# Side-chain swaps in a minibinder against a TNase-like protein

The target is a TNase-like domain-containing protein from Alphaproteobacteria, possibly one domain of it: MKRLLAIASMILLPSLAMAEMTGNPMVMNGDTMQFGEQQVSLYGVHAPMITQTCGETDDVWSCGWDAALHLEDVIAGREVVCTDLTDIGEVGDEGMHYVGRCTAEGDDLSAAMVEAGFAIPDEEMGEAYVASAIAAEEEGIGLWSGPFVDPVTYAQNGGCSCSARKKSMMENAELLEEMRAEEEATETN

The starting design is a 94-residue minibinder: MLERKLFNELAKVPNKVALKFLYEISKEEPWAQNFLEQFIMAASPEEKADVLMFFVRKSLQANPEILEELAEHFIESGQEEAAKALLEYVKEEQ

The two are predicted to dock like this:
Amino acid sequence: MKRLLAIASMILLPSLAMAEMTGNPMVMNGDTMQFGEQQVSLYGVHAPMITQTCGETDDVWSCGWDAALHLEDVIAGREVVCTDLTDIGEVGDEGMHYVGRCTAEGDDLSAAMVEAGFAIPDEEMGEAYVASAIAAEEEGIGLWSGPFVDPVTYAQNGGCSCSARKKSMMENAELLEEMRAEEEATETN
Amino acid sequence: MLERKLFNELAKVPNKVALKFLYEISKEEPWAQNFLEQFIMAASPEEKADVLMFFVRKSLQANPEILEELAEHFIESGQEEAAKALLEYVKEEQ
């Protein structure tokens, strides 16, 4: 058996899908944190991916990178508690990625990111953060300091139907498929 | 500046070389799966270098031995300048 048994009884308890996660996570981007082997995304909001840039074409800034750094600053090394966990892992990755309501010493991390203008409320689950987003937009802070692509749209297609991004994604996907195929061939031989 | 030098060399690394490492390390380090996914989405050498730089910074935080493995991977893949820039950056950062 692997080292999984060190996690006492947690493997066979379905209620753990609704259990809280607590710890000092690694920030992966402005809305996602790593707790050991599992990830938790902030409830109700979306931050730009690391690769996303914002601003005018002649005044571009790395908004995805800055959003991640801001989440680190908000946490400030404090313990993070995430509750109301919903498994959003794809088939084959169940129990590996959740959305949760996360706080650091009671401070709502989703709220902090929207208030600073580094995250946008989710269209369906972000109603609680809409007023804060409007305030950030009116102040022109964070993402609202210039033009930006909606982070959800960016994650789906890079913010445009541009042929360069689609070509790059297809080439990378083909390379990964080749790597998987080579690995499978080795395993059968 | 060592960071800028590393960024410039990472931007030159062929996609297959970077993807191979991220693919293999993601089997051992669950958090690296996020970087593999972000690298796939990148549209330009500069975006890919951004993902790799953030990966380097997180590796220093999580397990610096990963960066020794990355440097070895670069050397084995013919990317000696990237390996040199990486090792200089890591030495400066600790």

The site has two main parts. Binder helix 2 lies along a target helix bearing Asn172, Leu175, Leu176, Met179 and Glu183. Binder helices 3 and 4 cover a hydrophobic surface formed by target Met26, Met28, Ile50, Trp65 and Ala68, while the loop between them meets target Arg165 and Ser168. All structures and binding effects here are computed, not measured.

## F54I

Binder Phe54, in helix 4, rests against target Met28, Ile50, Trp65 and Ala68. The predicted effect of isoleucine here is detrimental to affinity, so the starting design remains the baseline. The variant cannot be placed reliably on the target. A smaller, branched side chain probably fails to span the surface the ring covers.

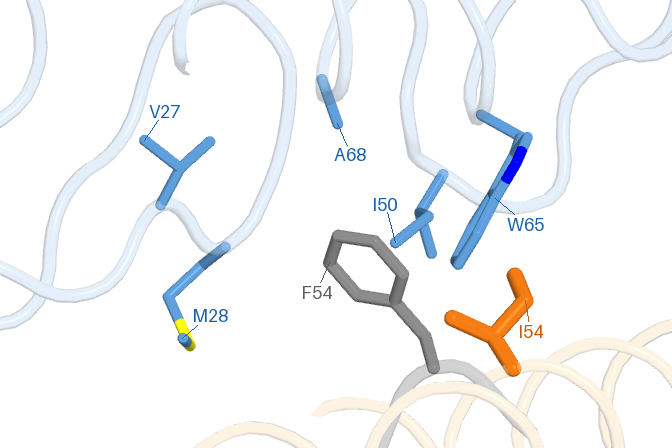
F54I beside target Val27, Met28, Ile50, Trp65 and Ala68, with the old side chain gray, the new one orange and target residues blue. Only one of the repeated predictions is pictured each time, with dashes for its possible hydrogen bonds; the text goes by what most predictions agree on, which may be fewer bonds.

## Q33K

Binder Gln33, in helix 3, has no steady partner on the target. Swapping it for lysine is predicted to strengthen binding, and Q33K joins the baseline. The lysine only grazes target Asp93, but opposite charges attract without close packing, which may account for the gain. Binder Tyr23 also picks up packing against target Glu183.

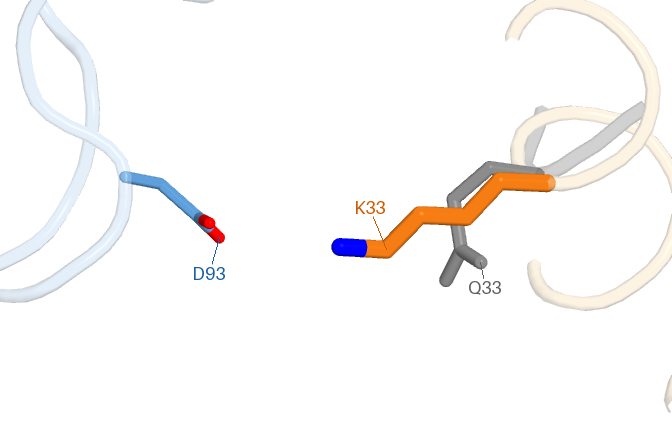
Q33K with target Asp93.

## P30E

Binder Pro30, in helix 3, leans on target Glu37. Here's what P30E does in the model: it keeps affinity about the same, and the proline stays. Glutamate still touches target Glu37 and also reaches Met96, while binder Tyr23 loses its packing on target Glu183. These small changes may simply cancel.

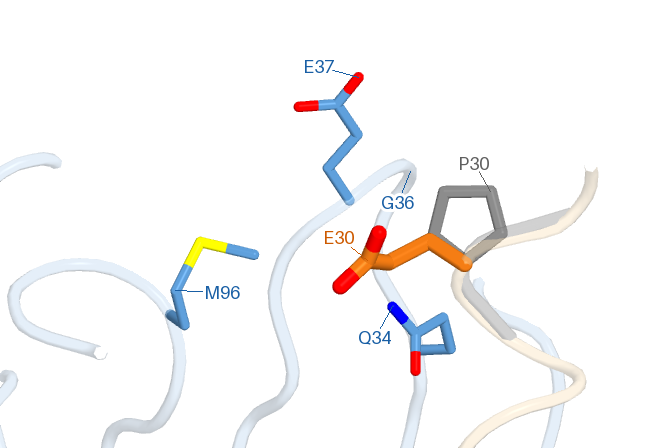
P30E with target Gln34, Gly36, Glu37 and Met96.

## E46R

This swap reverses the charge of binder Glu46, a helix 4 residue with no lasting target contact. In the modelled complex, the variant binds more favorably than the baseline, which now becomes Q33K+E46R. Arginine lies against target Thr53 and hydrogen-bonds to target Ser62. Its length and donor groups seem to suit this polar edge of the site.

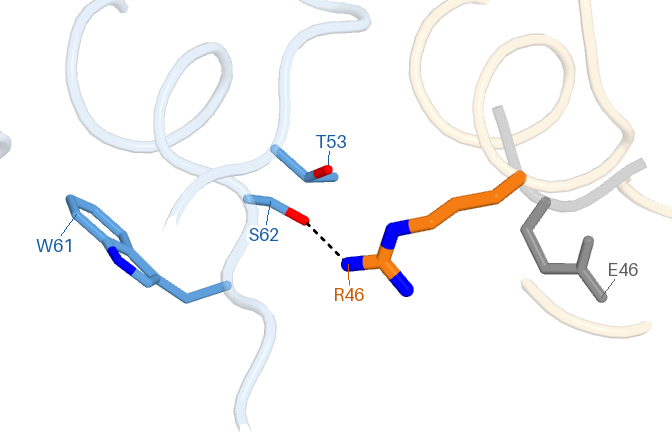
E46R with target Thr53, Trp61 and Ser62.

## R46W

Tryptophan now replaces that same binder arginine, the partner of target Thr53 and Ser62. If R46W is tested, it should come out behind the baseline, so Arg46 is kept. The indole finds no stable contact, and a backbone hydrogen bond from binder Asp50 to target Trp65 disappears. Bulk alone apparently cannot substitute for a flexible side chain with a polar tip.

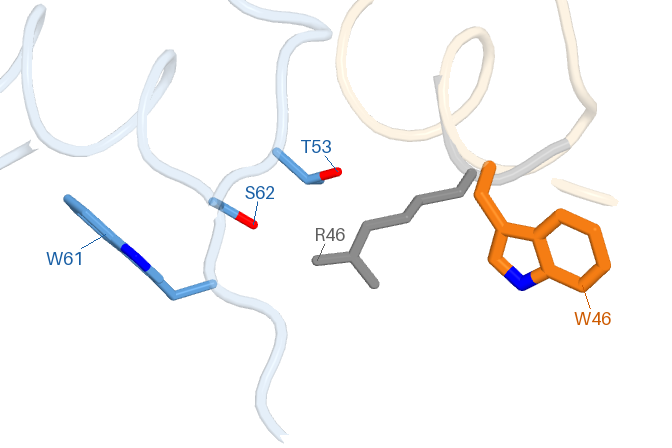
R46W with target Thr53, Trp61 and Ser62.

## K58D

Binder Lys58, in helix 4, touches target Met26, hydrogen-bonds to the backbone of target Val27 and forms a salt bridge with target Glu72. The K58D form is predicted to grip the target far less tightly, and is dropped. No trustworthy pose emerges. A likely cause is that aspartate brings a negative charge near Glu72 while offering almost no nonpolar surface to Met26.

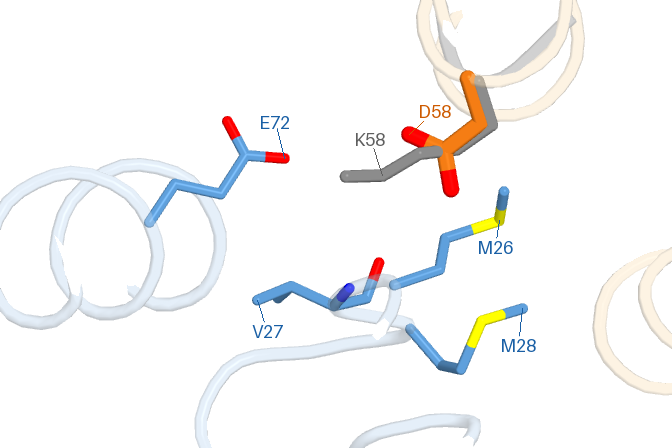
K58D laid onto the earlier design's pose, with target Met26, Val27, Met28 and Glu72.

## K20H

Binder Lys20, in helix 2, lies against target Met179. The computed effect of histidine on affinity is unfavorable, and lysine stays. His20 still touches Met179, so the local contacts do not explain the result. The backbone hydrogen bond from binder Asp50 to target Trp65 is lost, but in another part of the interface.

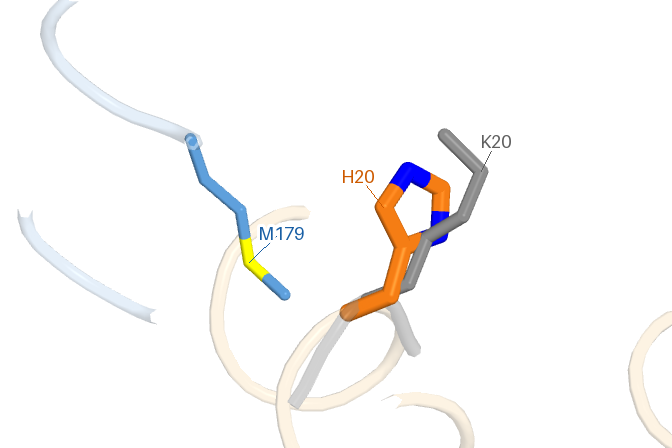
K20H with target Met179.

## R57M

In the current baseline, binder Arg57 in helix 4 rests on target Trp65 and pairs with target Glu72. R57M is expected to leave binding essentially unchanged, and is not carried forward. Methionine keeps the Trp65 contact and gives up the salt bridge, suggesting that covering the tryptophan matters more here than the charge pair.

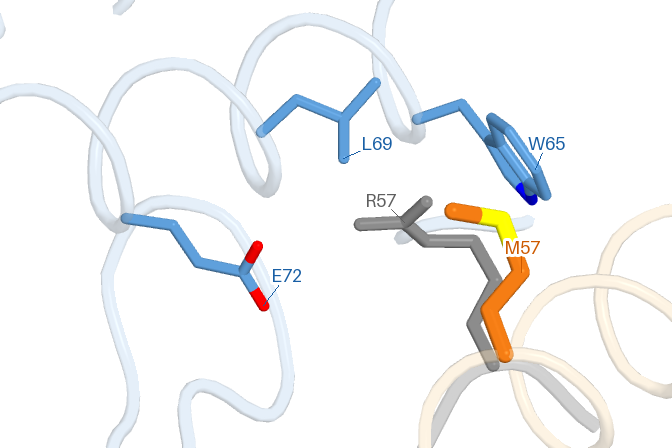
R57M with target Trp65, Leu69 and Glu72.

## K33G

Binder Lys33 by now forms a salt bridge with target Asp93. Here's what cutting it back to glycine does: it lowers predicted affinity, so lysine is retained. The bridge goes, as do binder Asp50's contacts with target Trp65 and binder Arg57's pairing with target Glu72. Besides removing the charge, glycine may loosen helix 3 and shift how the binder sits.

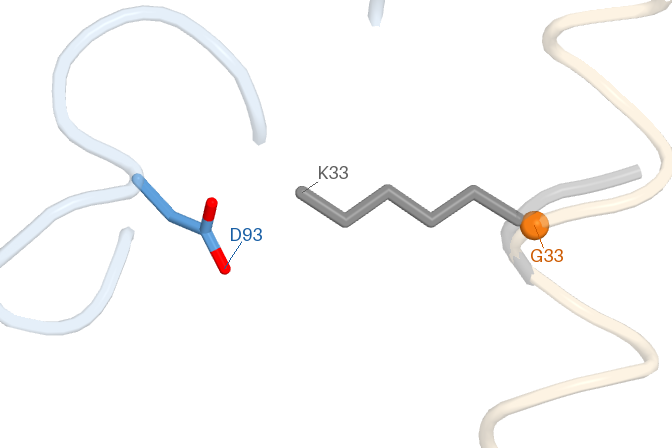
K33G with target Asp93.

## L19Y

Binder Leu19, in helix 2, nestles against target Asn172 and Leu175. In the computed complex, the tyrosine variant binds far less favorably than the baseline, and it is set aside. Its position on the target is too uncertain to read contacts from. The ring is probably too large for the space between the two helices.

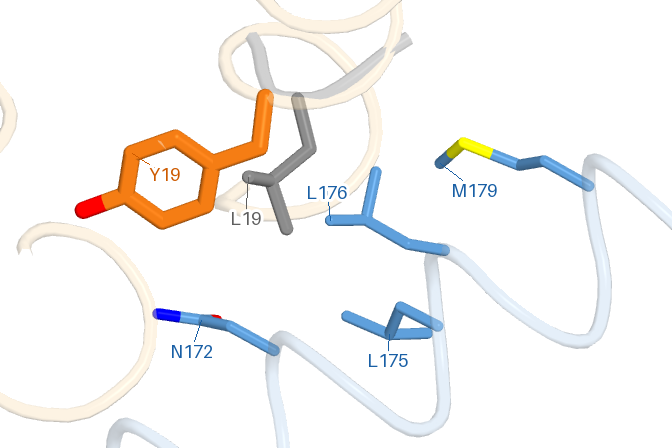
L19Y laid onto the earlier design's pose, with target Asn172, Leu175, Leu176 and Met179.

## L19Q

Binder Leu19, still against target Asn172 and Leu175, next becomes glutamine. Put to the test, L19Q should trail the baseline, so leucine stays. Glutamine touches target Asn172 and Met179 and hydrogen-bonds to the Asn172 backbone, but leaves Leu175. Binder Gln38 also gains a hydrogen bond to the backbone of target Met28. The new bonds apparently do not repay the cost of putting an amide among nonpolar neighbors.

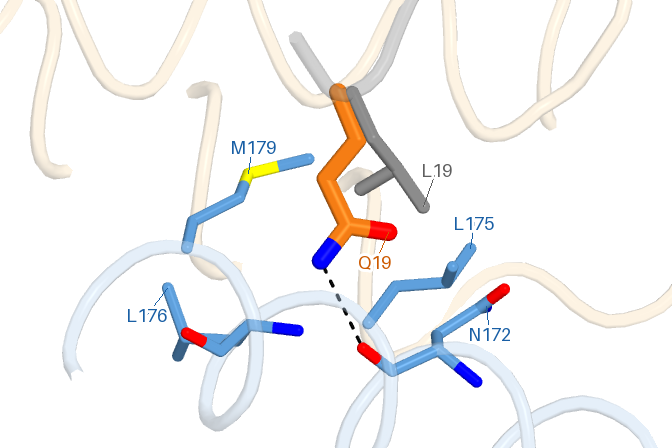
L19Q with target Asn172, Leu175, Leu176 and Met179.

## N34D

Binder Asn34, in helix 3, sits on target Met28 and hydrogen-bonds to target Gln39. The N34D form is modelled as holding the target less tightly, and is not kept. Aspartate preserves both contacts, although binder Asp50 loses its hold on target Trp65. A charge beside Met28 may be costly, but the local contacts give no clear answer.

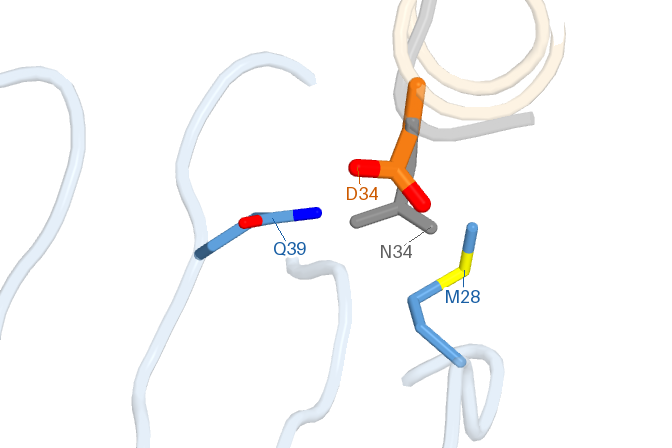
N34D with target Met28 and Gln39.

## Y23F

This swap removes the hydroxyl from binder Tyr23, which in the baseline reaches from helix 2 to target Leu176 and Arg180. No real effect on affinity is expected, and tyrosine remains. Phenylalanine keeps those partners and also touches target Met179 and Glu183. The ring seems to do most of the work.

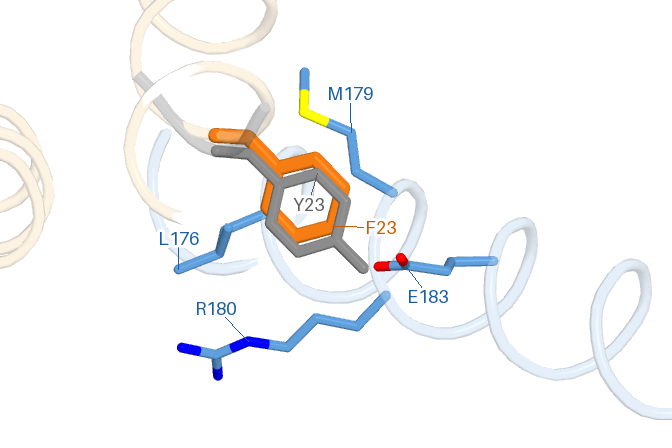
Y23F with target Leu176, Met179, Arg180 and Glu183.

## D50F

Binder Asp50, in helix 4, lies against target Trp65 and makes a backbone hydrogen bond to it. D50F weakens predicted binding and is discarded. Phenylalanine contacts target Ser62 and Trp65, but the backbone bond is gone, along with the hydrogen bond from binder Arg46 to Ser62. The ring plausibly crowds a polar arrangement worth more than the added packing.

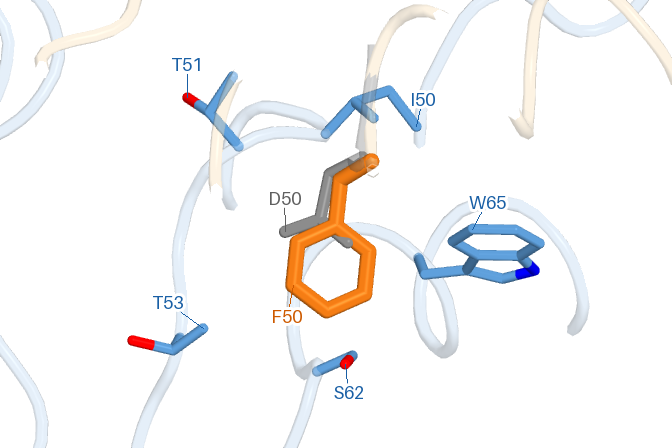
D50F with target Ile50, Thr51, Thr53, Ser62 and Trp65.

## E24L

Binder Glu24, in helix 2, sits close to the like charge of target Glu183. As for what leucine does here, it keeps computed affinity about level, and the baseline stands. Leu24 removes the charge but makes no steady target contact. Any repulsion is presumably weak, perhaps because water screens it.

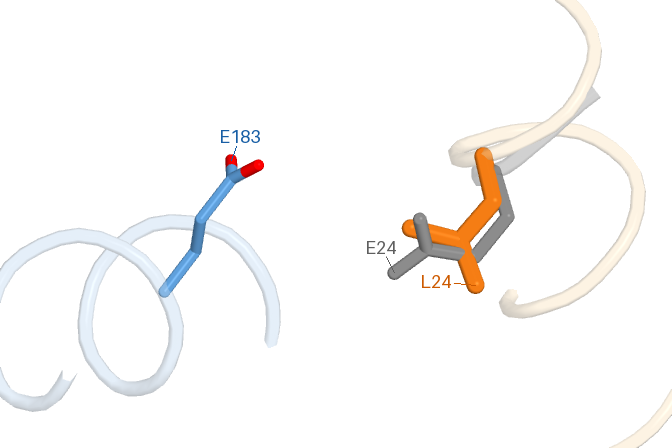
E24L with target Glu183.

## A43L

Binder Ala43, in the loop between helices 3 and 4, just brushes target Ser168. Modelled with the target, the leucine variant binds far less favorably than the baseline, so alanine is kept. No dependable bound arrangement is found. The loop probably runs too close to the target to fit leucine: a light contact need not mean spare room.

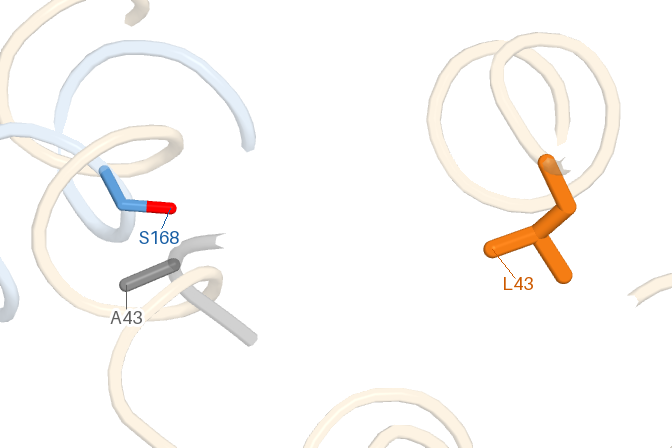
A43L laid onto the earlier design's pose, with target Ser168.

## K58V

Valine replaces binder Lys58, whose target partners are Met26, the Val27 backbone and Glu72. If K58V is tested, it should come out ahead of the baseline, and it is carried forward. Valine gives up the hydrogen bond and salt bridge and settles against target Met26 and Met28. Binder Ala62 now reaches Met26 too, while binder Phe54 loses touch with Met28. Taken with K58D, this suggests that nonpolar cover for the methionines matters more than lysine's polar bonds.

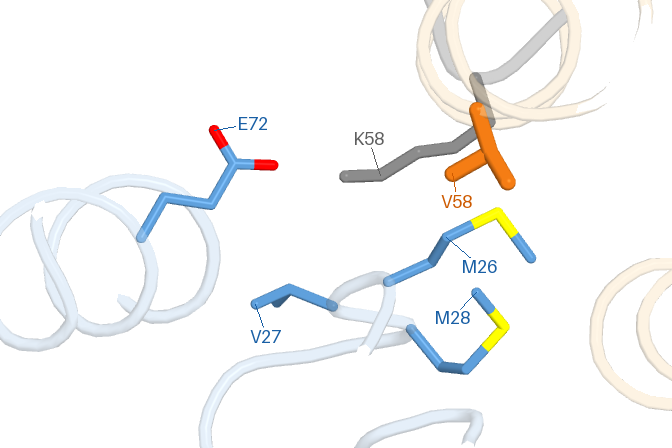
K58V with target Met26, Val27, Met28 and Glu72.

## Q33K+E46R+K58V

The best design overall carries these three swaps: MLERKLFNELAKVPNKVALKFLYEISKEEPWAKNFLEQFIMAASPREKADVLMFFVRVSLQANPEILEELAEHFIESGQEEAAKALLEYVKEEQ

It is predicted to bind far better than the starting design, though confidence in its modelled interface is only moderate.

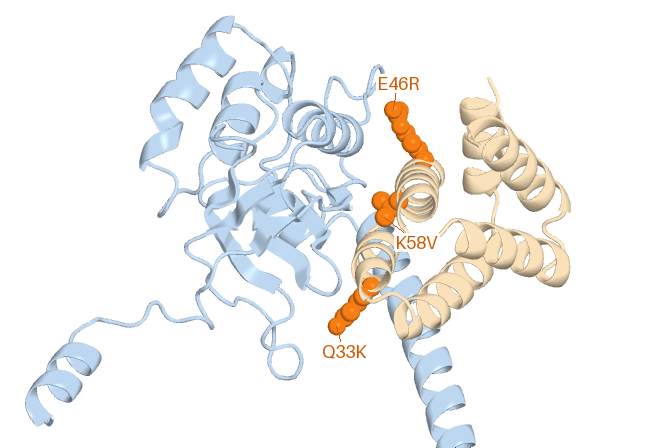
The whole final complex, with the target pale blue, the binder pale orange and the side chains changed by Q33K+E46R+K58V as orange spheres.

## What this target wants from a binder

The predictions favor well-fitted hydrophobic side chains at the heart of the interface. On binder helix 4, that means phenylalanine at 54 against target Ile50, Trp65 and Ala68, and a compact nonpolar residue such as valine at 58 against target Met26 and Met28. On binder helix 2, it means leucine at 19 and an aromatic ring at 23, with or without the hydroxyl. Lysine is preferred to histidine at binder position 20, for unclear reasons.

Around the edge, they favor long, positive side chains that find a partner: binder Lys33 with target Asp93, and binder Arg46 with target Thr53 and Ser62. Binder Asp50 and the neutral Asn34 are worth keeping, while binder positions 24, 30 and 57 accept the swaps tried with little predicted change.

The binder changes most strongly disfavored are extra bulk at 19 or 43 and a negative charge at 58. The predictions also argue against glutamine at 19, glycine at 33, aspartate at 34, large aromatics at 46 or 50, and trading the ring at 54 for isoleucine.